Biochemist: The target is the NACHT-NTPase and P-loop NTPases N-terminal domain-containing protein from Bipolaris, possibly just one domain of it: MAEGLAAVGVVASIAQLVDFSAKVILRLKEFHSLVEELPISLRHVSSELPVLSTTLESICQNLKVNPADSKLEAALLLVVSKCHEQIAQLDAIIVKTLPTADDKWLAKSKKAIGSLQREDKVENTTKILRNYIATLTFYHTVTLSAIQPLKG

The starting design is a 90-residue minibinder: NKIKKIEEVIETLVNIFQIFAFNPPEEAKKEYEERYGGVDPKIVIQALKIILKKLEKKYDEAADAGDDEKEERIKKMIKITKKILKFLSS

Predicted structure:
């Protein structure tokens, strides 16, 4: 078993999620370039993943300077892990829907139409993902509000 | 010390936020009572009111900057925070 993947801390998990999110952002841009209009759920994801990446980078920098205790670190790791899981589920749907460079016109149209049939699954996964993103942003806001004044 | 107590407060607030973010209102109320029914709700209300003020300031800043994505994200956090406050104040 790959030791690096099995024994990650919260900082390593955040770095992995940032890298993966960048990959998914690129897939969404490619998908958008091949279809007339993104489904509304994917539009929300496309706008929120860059924000998630920025928030995660800020959290990571703060943890390097101000390490969290084990309880807070475990809670954060769980949220990051769940966020990663949801993004991976969305990426799998995008990959199945995305036309390839070799697809003919008809196959491209069928892949785009197929995304409409999976809209409920995308919508549900997106709602769960947005809740985890909101949770991470809430954590960051609370942490900055509570810890920074203590230094003064 | 103060940092450890603050981290415990942060963990608690994040857990409560998750309960209300991920569950329908009746399920959220039930899970909150199971986990935090023994905690004085005035303490949670006070902390959330402080956080709400900070979120509203960040919302105004995002609106002034024209950052629609940040604005919508903060609005969602405000909505969830207000939902918790409404429940605890009833």

Where do they meet?

Structural biologist: Binder helices 1, 3 and 4 lie against a mostly helical site centred on target residues R130 to A146, flanked by S47 and V51 and by D69 to L72. All structures and binding effects here come from computed models, not measurements.

Biochemist: The first trial changes the binder from F to V at position 17 and L to F at position 55. What happens?

Structural biologist: It scores far below the starting design, with no reliable placement on the target. F17, in helix 1, originally rests against target A134, T135 and F138, while L55, in helix 3, only grazes target T141. Losing one ring could leave a gap and adding the other could cause crowding, but the effects can't be separated.

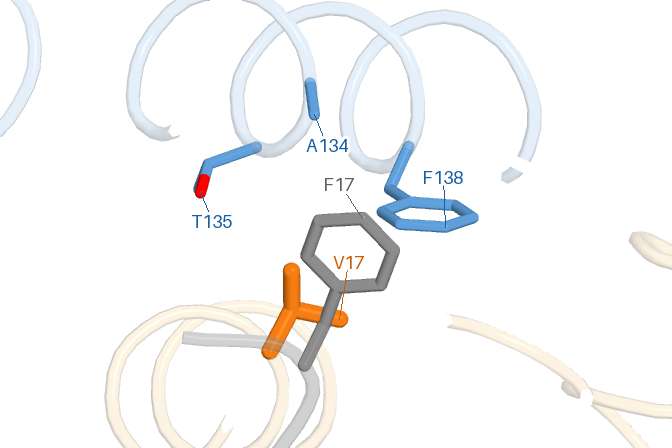
F to V at position 17 near target A134, T135 and F138, with the old side chain gray, the new one orange and target residues blue. These views use one predicted model apiece and draw its polar contacts as dashes; the text counts only contacts that most of the models share.

Biochemist: What about I to N at position 3?

Structural biologist: Predicted affinity is about level with the start. Neither side chain keeps a steady hold on the target from this end of helix 1, so the original I stays.

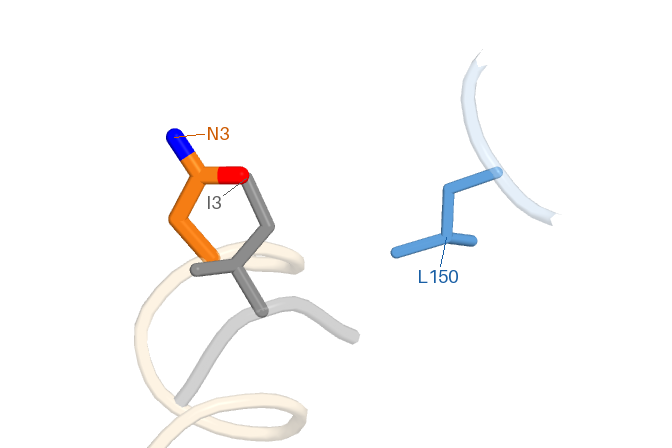
I to N at position 3, with target L150.

Biochemist: And E to N at position 7?

Structural biologist: Predicted affinity is higher, making this the best design so far. E7, in helix 1, touches target L72 and D69, placing two negative charges close together. Neutral N keeps the L72 contact and probably helps by removing that repulsion.

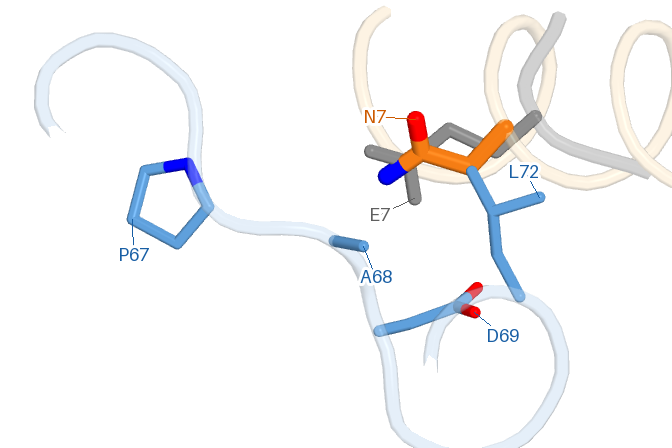
E to N at position 7, with target P67, A68, D69 and L72.

Biochemist: With N7 in place, how does L to M at position 13 fare?

Structural biologist: It scores below the best design so far and is dropped. The flexible M reaches from helix 1 onto target F138 and V142, which L only brushes. However, binder I10 loses target T143 and binder K76 loses target A134, so the local gain may cost packing elsewhere.

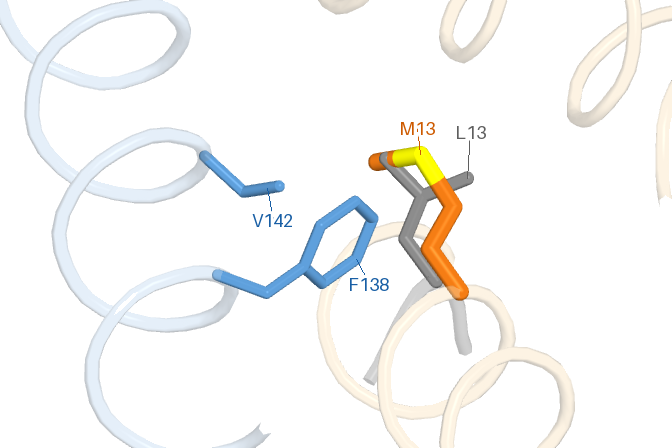
L to M at position 13, with target F138 and V142.

Biochemist: Suppose we pair L to Y at position 13 with Q to L at position 18?

Structural biologist: Predicted affinity is far lower, and the binder has no dependable pose. Y adds bulk near target F138 and V142, while L replaces a polar helix 1 side chain that lies against target T135. Either could be disruptive, and neither is kept.

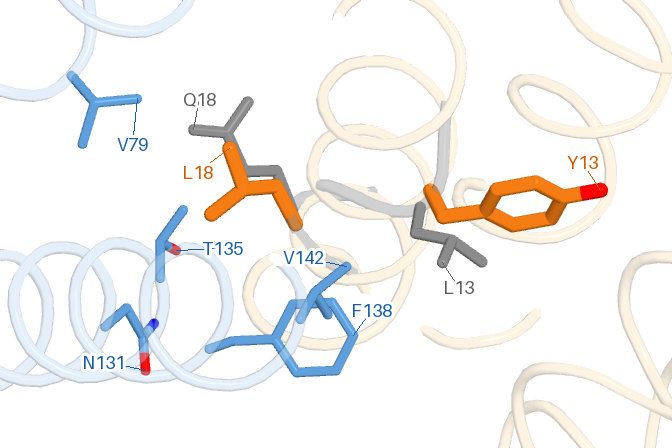
L to Y at position 13 and Q to L at position 18, laid onto the earlier design's pose, with target V79, N131, T135, F138 and V142.

Biochemist: What comes of A to L at position 21 with I to K at position 50?

Structural biologist: The pair scores far above the best design so far, and both changes carry forward. In helix 1, A21 makes a backbone hydrogen bond to target N131, whereas L21 packs against that residue. Position 50, in helix 3, has no lasting target contact either way. Better surface coverage by L is plausible, but K might help indirectly, so neither gets sole credit.

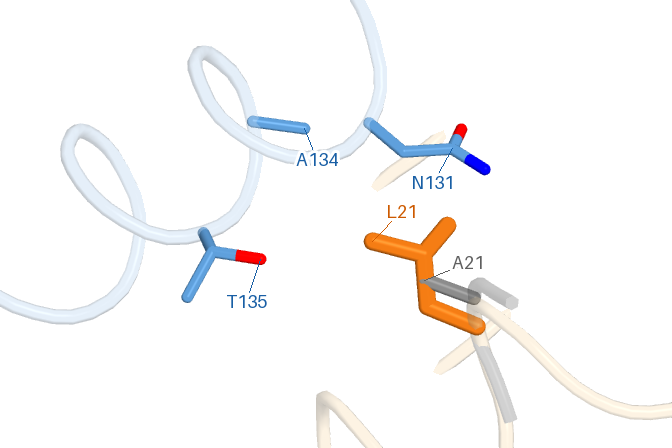
A to L at position 21, with target N131, A134 and T135.

Biochemist: Then L to H at position 21, together with K to H at position 54?

Structural biologist: Predicted affinity is much lower, with no trustworthy pose, so both are discarded. Beforehand, L21 sits against target N131, and K54, in helix 3, skims target L144, S145 and Q148. A rigid, polar ring may fit poorly at either place.

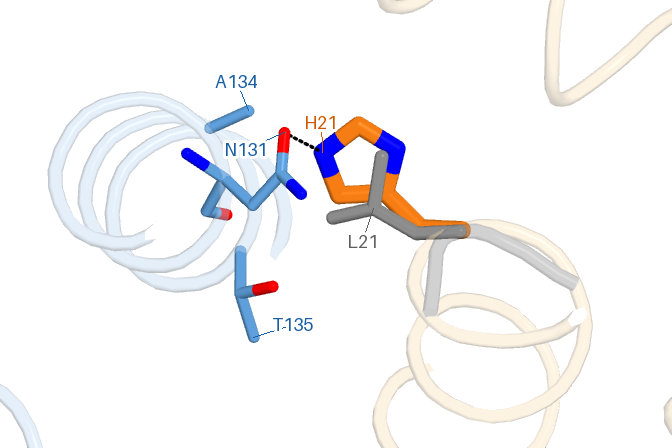
L to H at position 21, with target N131, A134 and T135.

Biochemist: How about E to R at position 11?

Structural biologist: This scores above the best design so far and replaces it. E11, in helix 1, touches target K71; R reaches both K71 and L72. Its positive charge near K71 would ordinarily be unfavorable, so the longer side chain's extra packing may outweigh the repulsion.

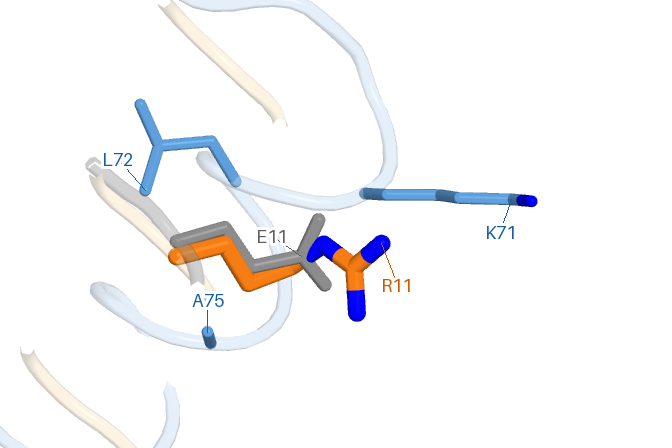
E to R at position 11, with target K71, L72 and A75.

Biochemist: What does E to G at position 69 do?

Structural biologist: Predicted affinity is essentially unchanged, and E stays. From helix 4, E69 hydrogen-bonds to target S47 but sits near the like charge of target E48. G gives up both, and binder R73 loses its salt bridge to E48. Relief and loss may cancel.

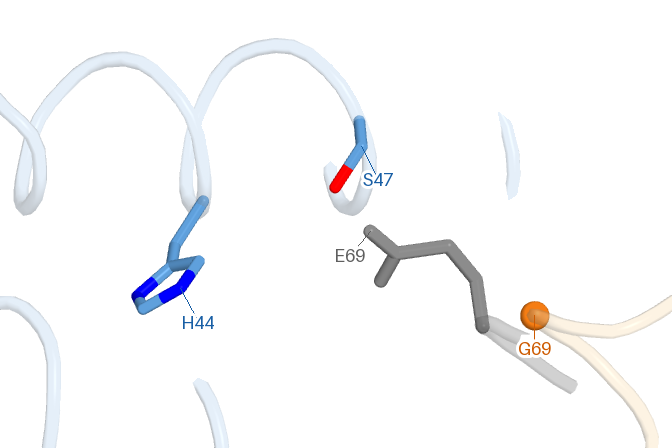
E to G at position 69, with target H44 and S47.

Biochemist: And K to L at position 54?

Structural biologist: It ties with the best design so far and isn't adopted. K touches target S145; L adds target T141 and L144, and binder L55 also settles against T141. The contacts don't explain why broader packing brings no gain.

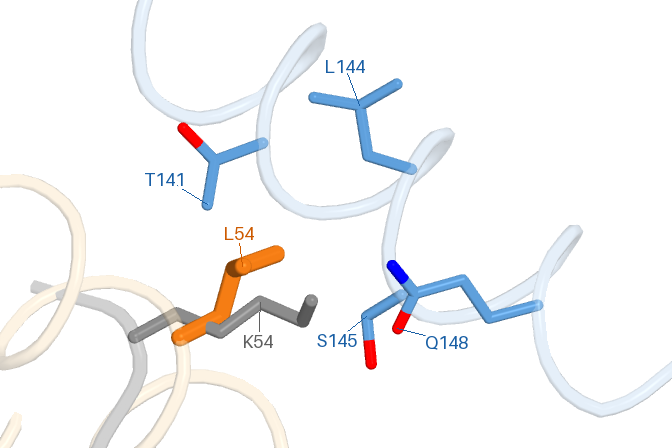
K to L at position 54, with target T141, L144, S145 and Q148.

Biochemist: What about L to Y at position 13 alone?

Structural biologist: Predicted affinity is lower, so L remains. Both side chains contact target V142, and with Y, binder L55 and R73 pick up target T141 and A134 respectively. Those contacts don't account for the decline, though the bulky ring may be awkward to accommodate.

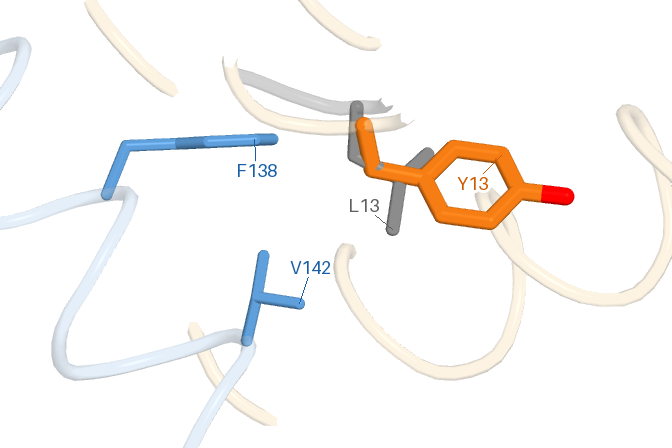
L to Y at position 13, with target F138 and V142.

Biochemist: Take I to L at position 51 with E to Y at position 72.

Structural biologist: The pair scores about even with the best design so far and is set aside. In helix 3, L covers target F138 and V142 just as I does. In helix 4, Y trades E's salt bridge with target R130 for a hydrogen bond. Binder L13 gains target F138, while binder R73 loses its bridge to target E48, so the exchanges may balance.

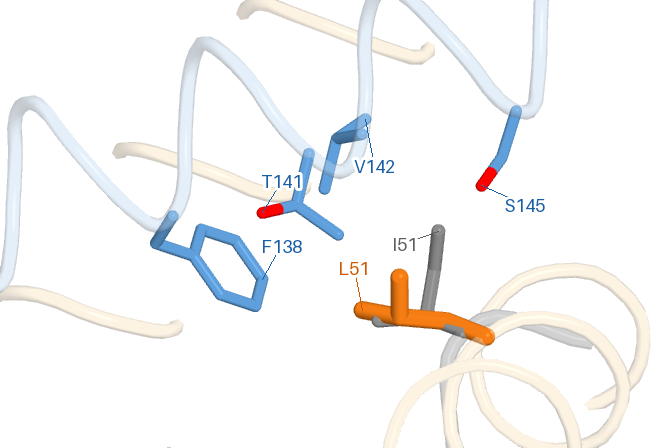
I to L at position 51, with target F138, T141, V142 and S145.

Biochemist: How does L to M at position 13 fare on this newer background?

Structural biologist: Predicted affinity is about the same, and L is retained. Both touch target V142, although the salt bridges from binder E72 to target R130 and binder R73 to target E48 disappear. M's earlier penalty seems to depend on context, but it helps in neither setting.

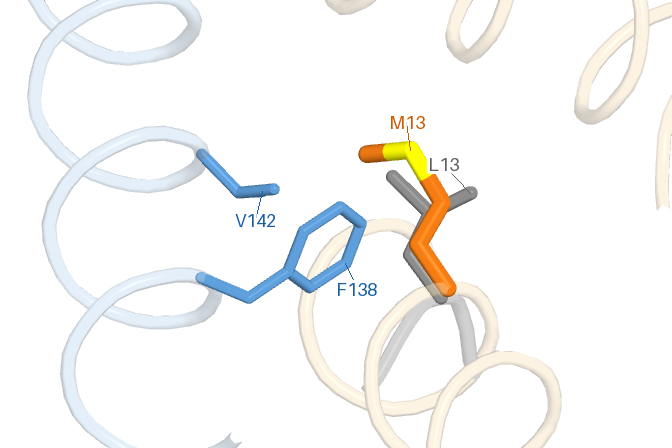
L to M at position 13, with target F138 and V142.

Biochemist: What if E to G at position 69 comes with R to L at position 73?

Structural biologist: Predicted affinity is higher, and both changes join the best design so far. R73, in helix 4, forms a salt bridge with target E48 and touches target V51. L gives up the bridge but nestles among target V51, I133, A134 and T137, a largely nonpolar patch, while G69 only grazes the target. Binder K70 gains target V51 and binder L55 gains target T141, though binder E72 loses its bridge to target R130. Since G69 alone makes no difference, L73 probably drives the gain, perhaps with help from G.

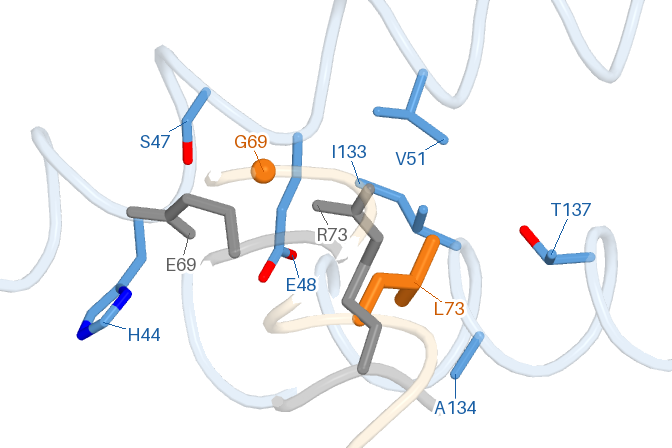
E to G at position 69 and R to L at position 73, with target H44, S47, E48, V51, I133, A134 and T137.

Biochemist: And I to F at position 10?

Structural biologist: It scores on a par with the best design so far, so I stays. From helix 1, I already contacts target L72, Y139, V142, T143 and A146, and F keeps all but A146. Binder K5 and I6 reach target P149, and binder N7 hydrogen-bonds to the backbone of target D69, without net benefit. I apparently fills this space well enough.

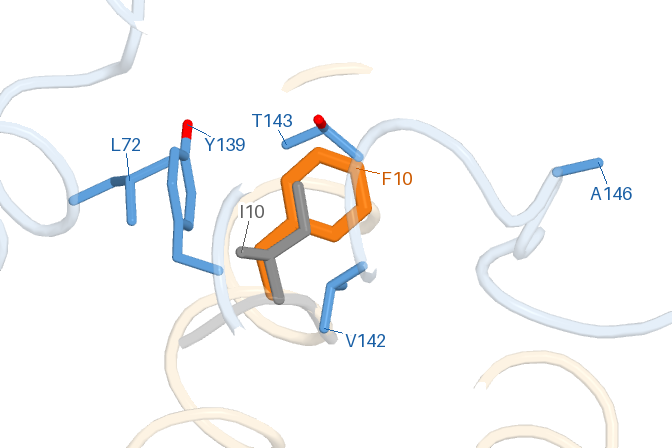
I to F at position 10, with target L72, Y139, V142, T143 and A146.

Biochemist: What about K to L at position 58?

Structural biologist: Predicted affinity holds steady, and K is kept. Either side chain just skims target T141 from helix 3, probably too lightly for its chemistry to matter.

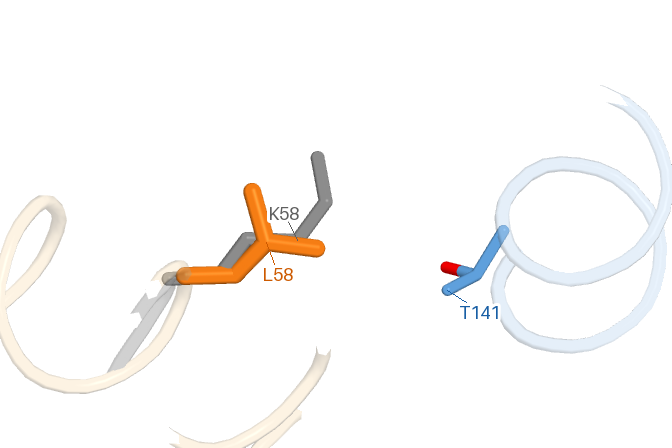
K to L at position 58, with target T141.

Biochemist: Which design comes out best overall?

Structural biologist: The one carrying N7, R11, L21, K50, G69 and L73. Its predicted affinity is far higher than the start's, and its interface is modelled with confidence: NKIKKINEVIRTLVNIFQIFLFNPPEEAKKEYEERYGGVDPKIVIQALKKILKKLEKKYDEAADAGDDGKEELIKKMIKITKKILKFLSS

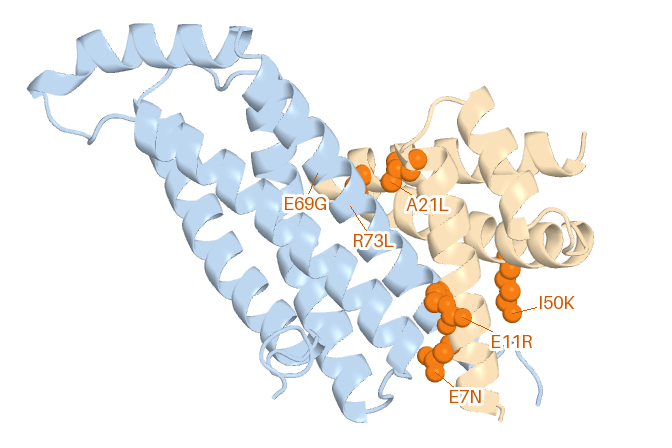
The whole final complex, with the target pale blue, the binder pale orange and side chains that differ from the start as orange spheres.

Biochemist: So what does this target want from a binder?

Structural biologist: The predictions favor a hydrophobic face along the target helix bearing F138, Y139 and V142. Binder I10, L13, V14, F17, I51 and M77 supply it, with L21 and F22 covering target N131, though not all were varied. They also favor a nonpolar side chain at binder position 73 against target V51 and I133, neutral N at position 7 beside target D69, and long R at position 11 reaching target L72. Binder Q18 against target T135 and K76 hydrogen-bonded to target N131 provide polar contacts.

They disfavor an acid at binder position 7 and Y at position 13, where M offers nothing either. Replacing F17, Q18 or L21 looks risky, although that evidence comes only from paired changes. Extra hydrophobicity at peripheral positions 54 and 58 brings no predicted gain.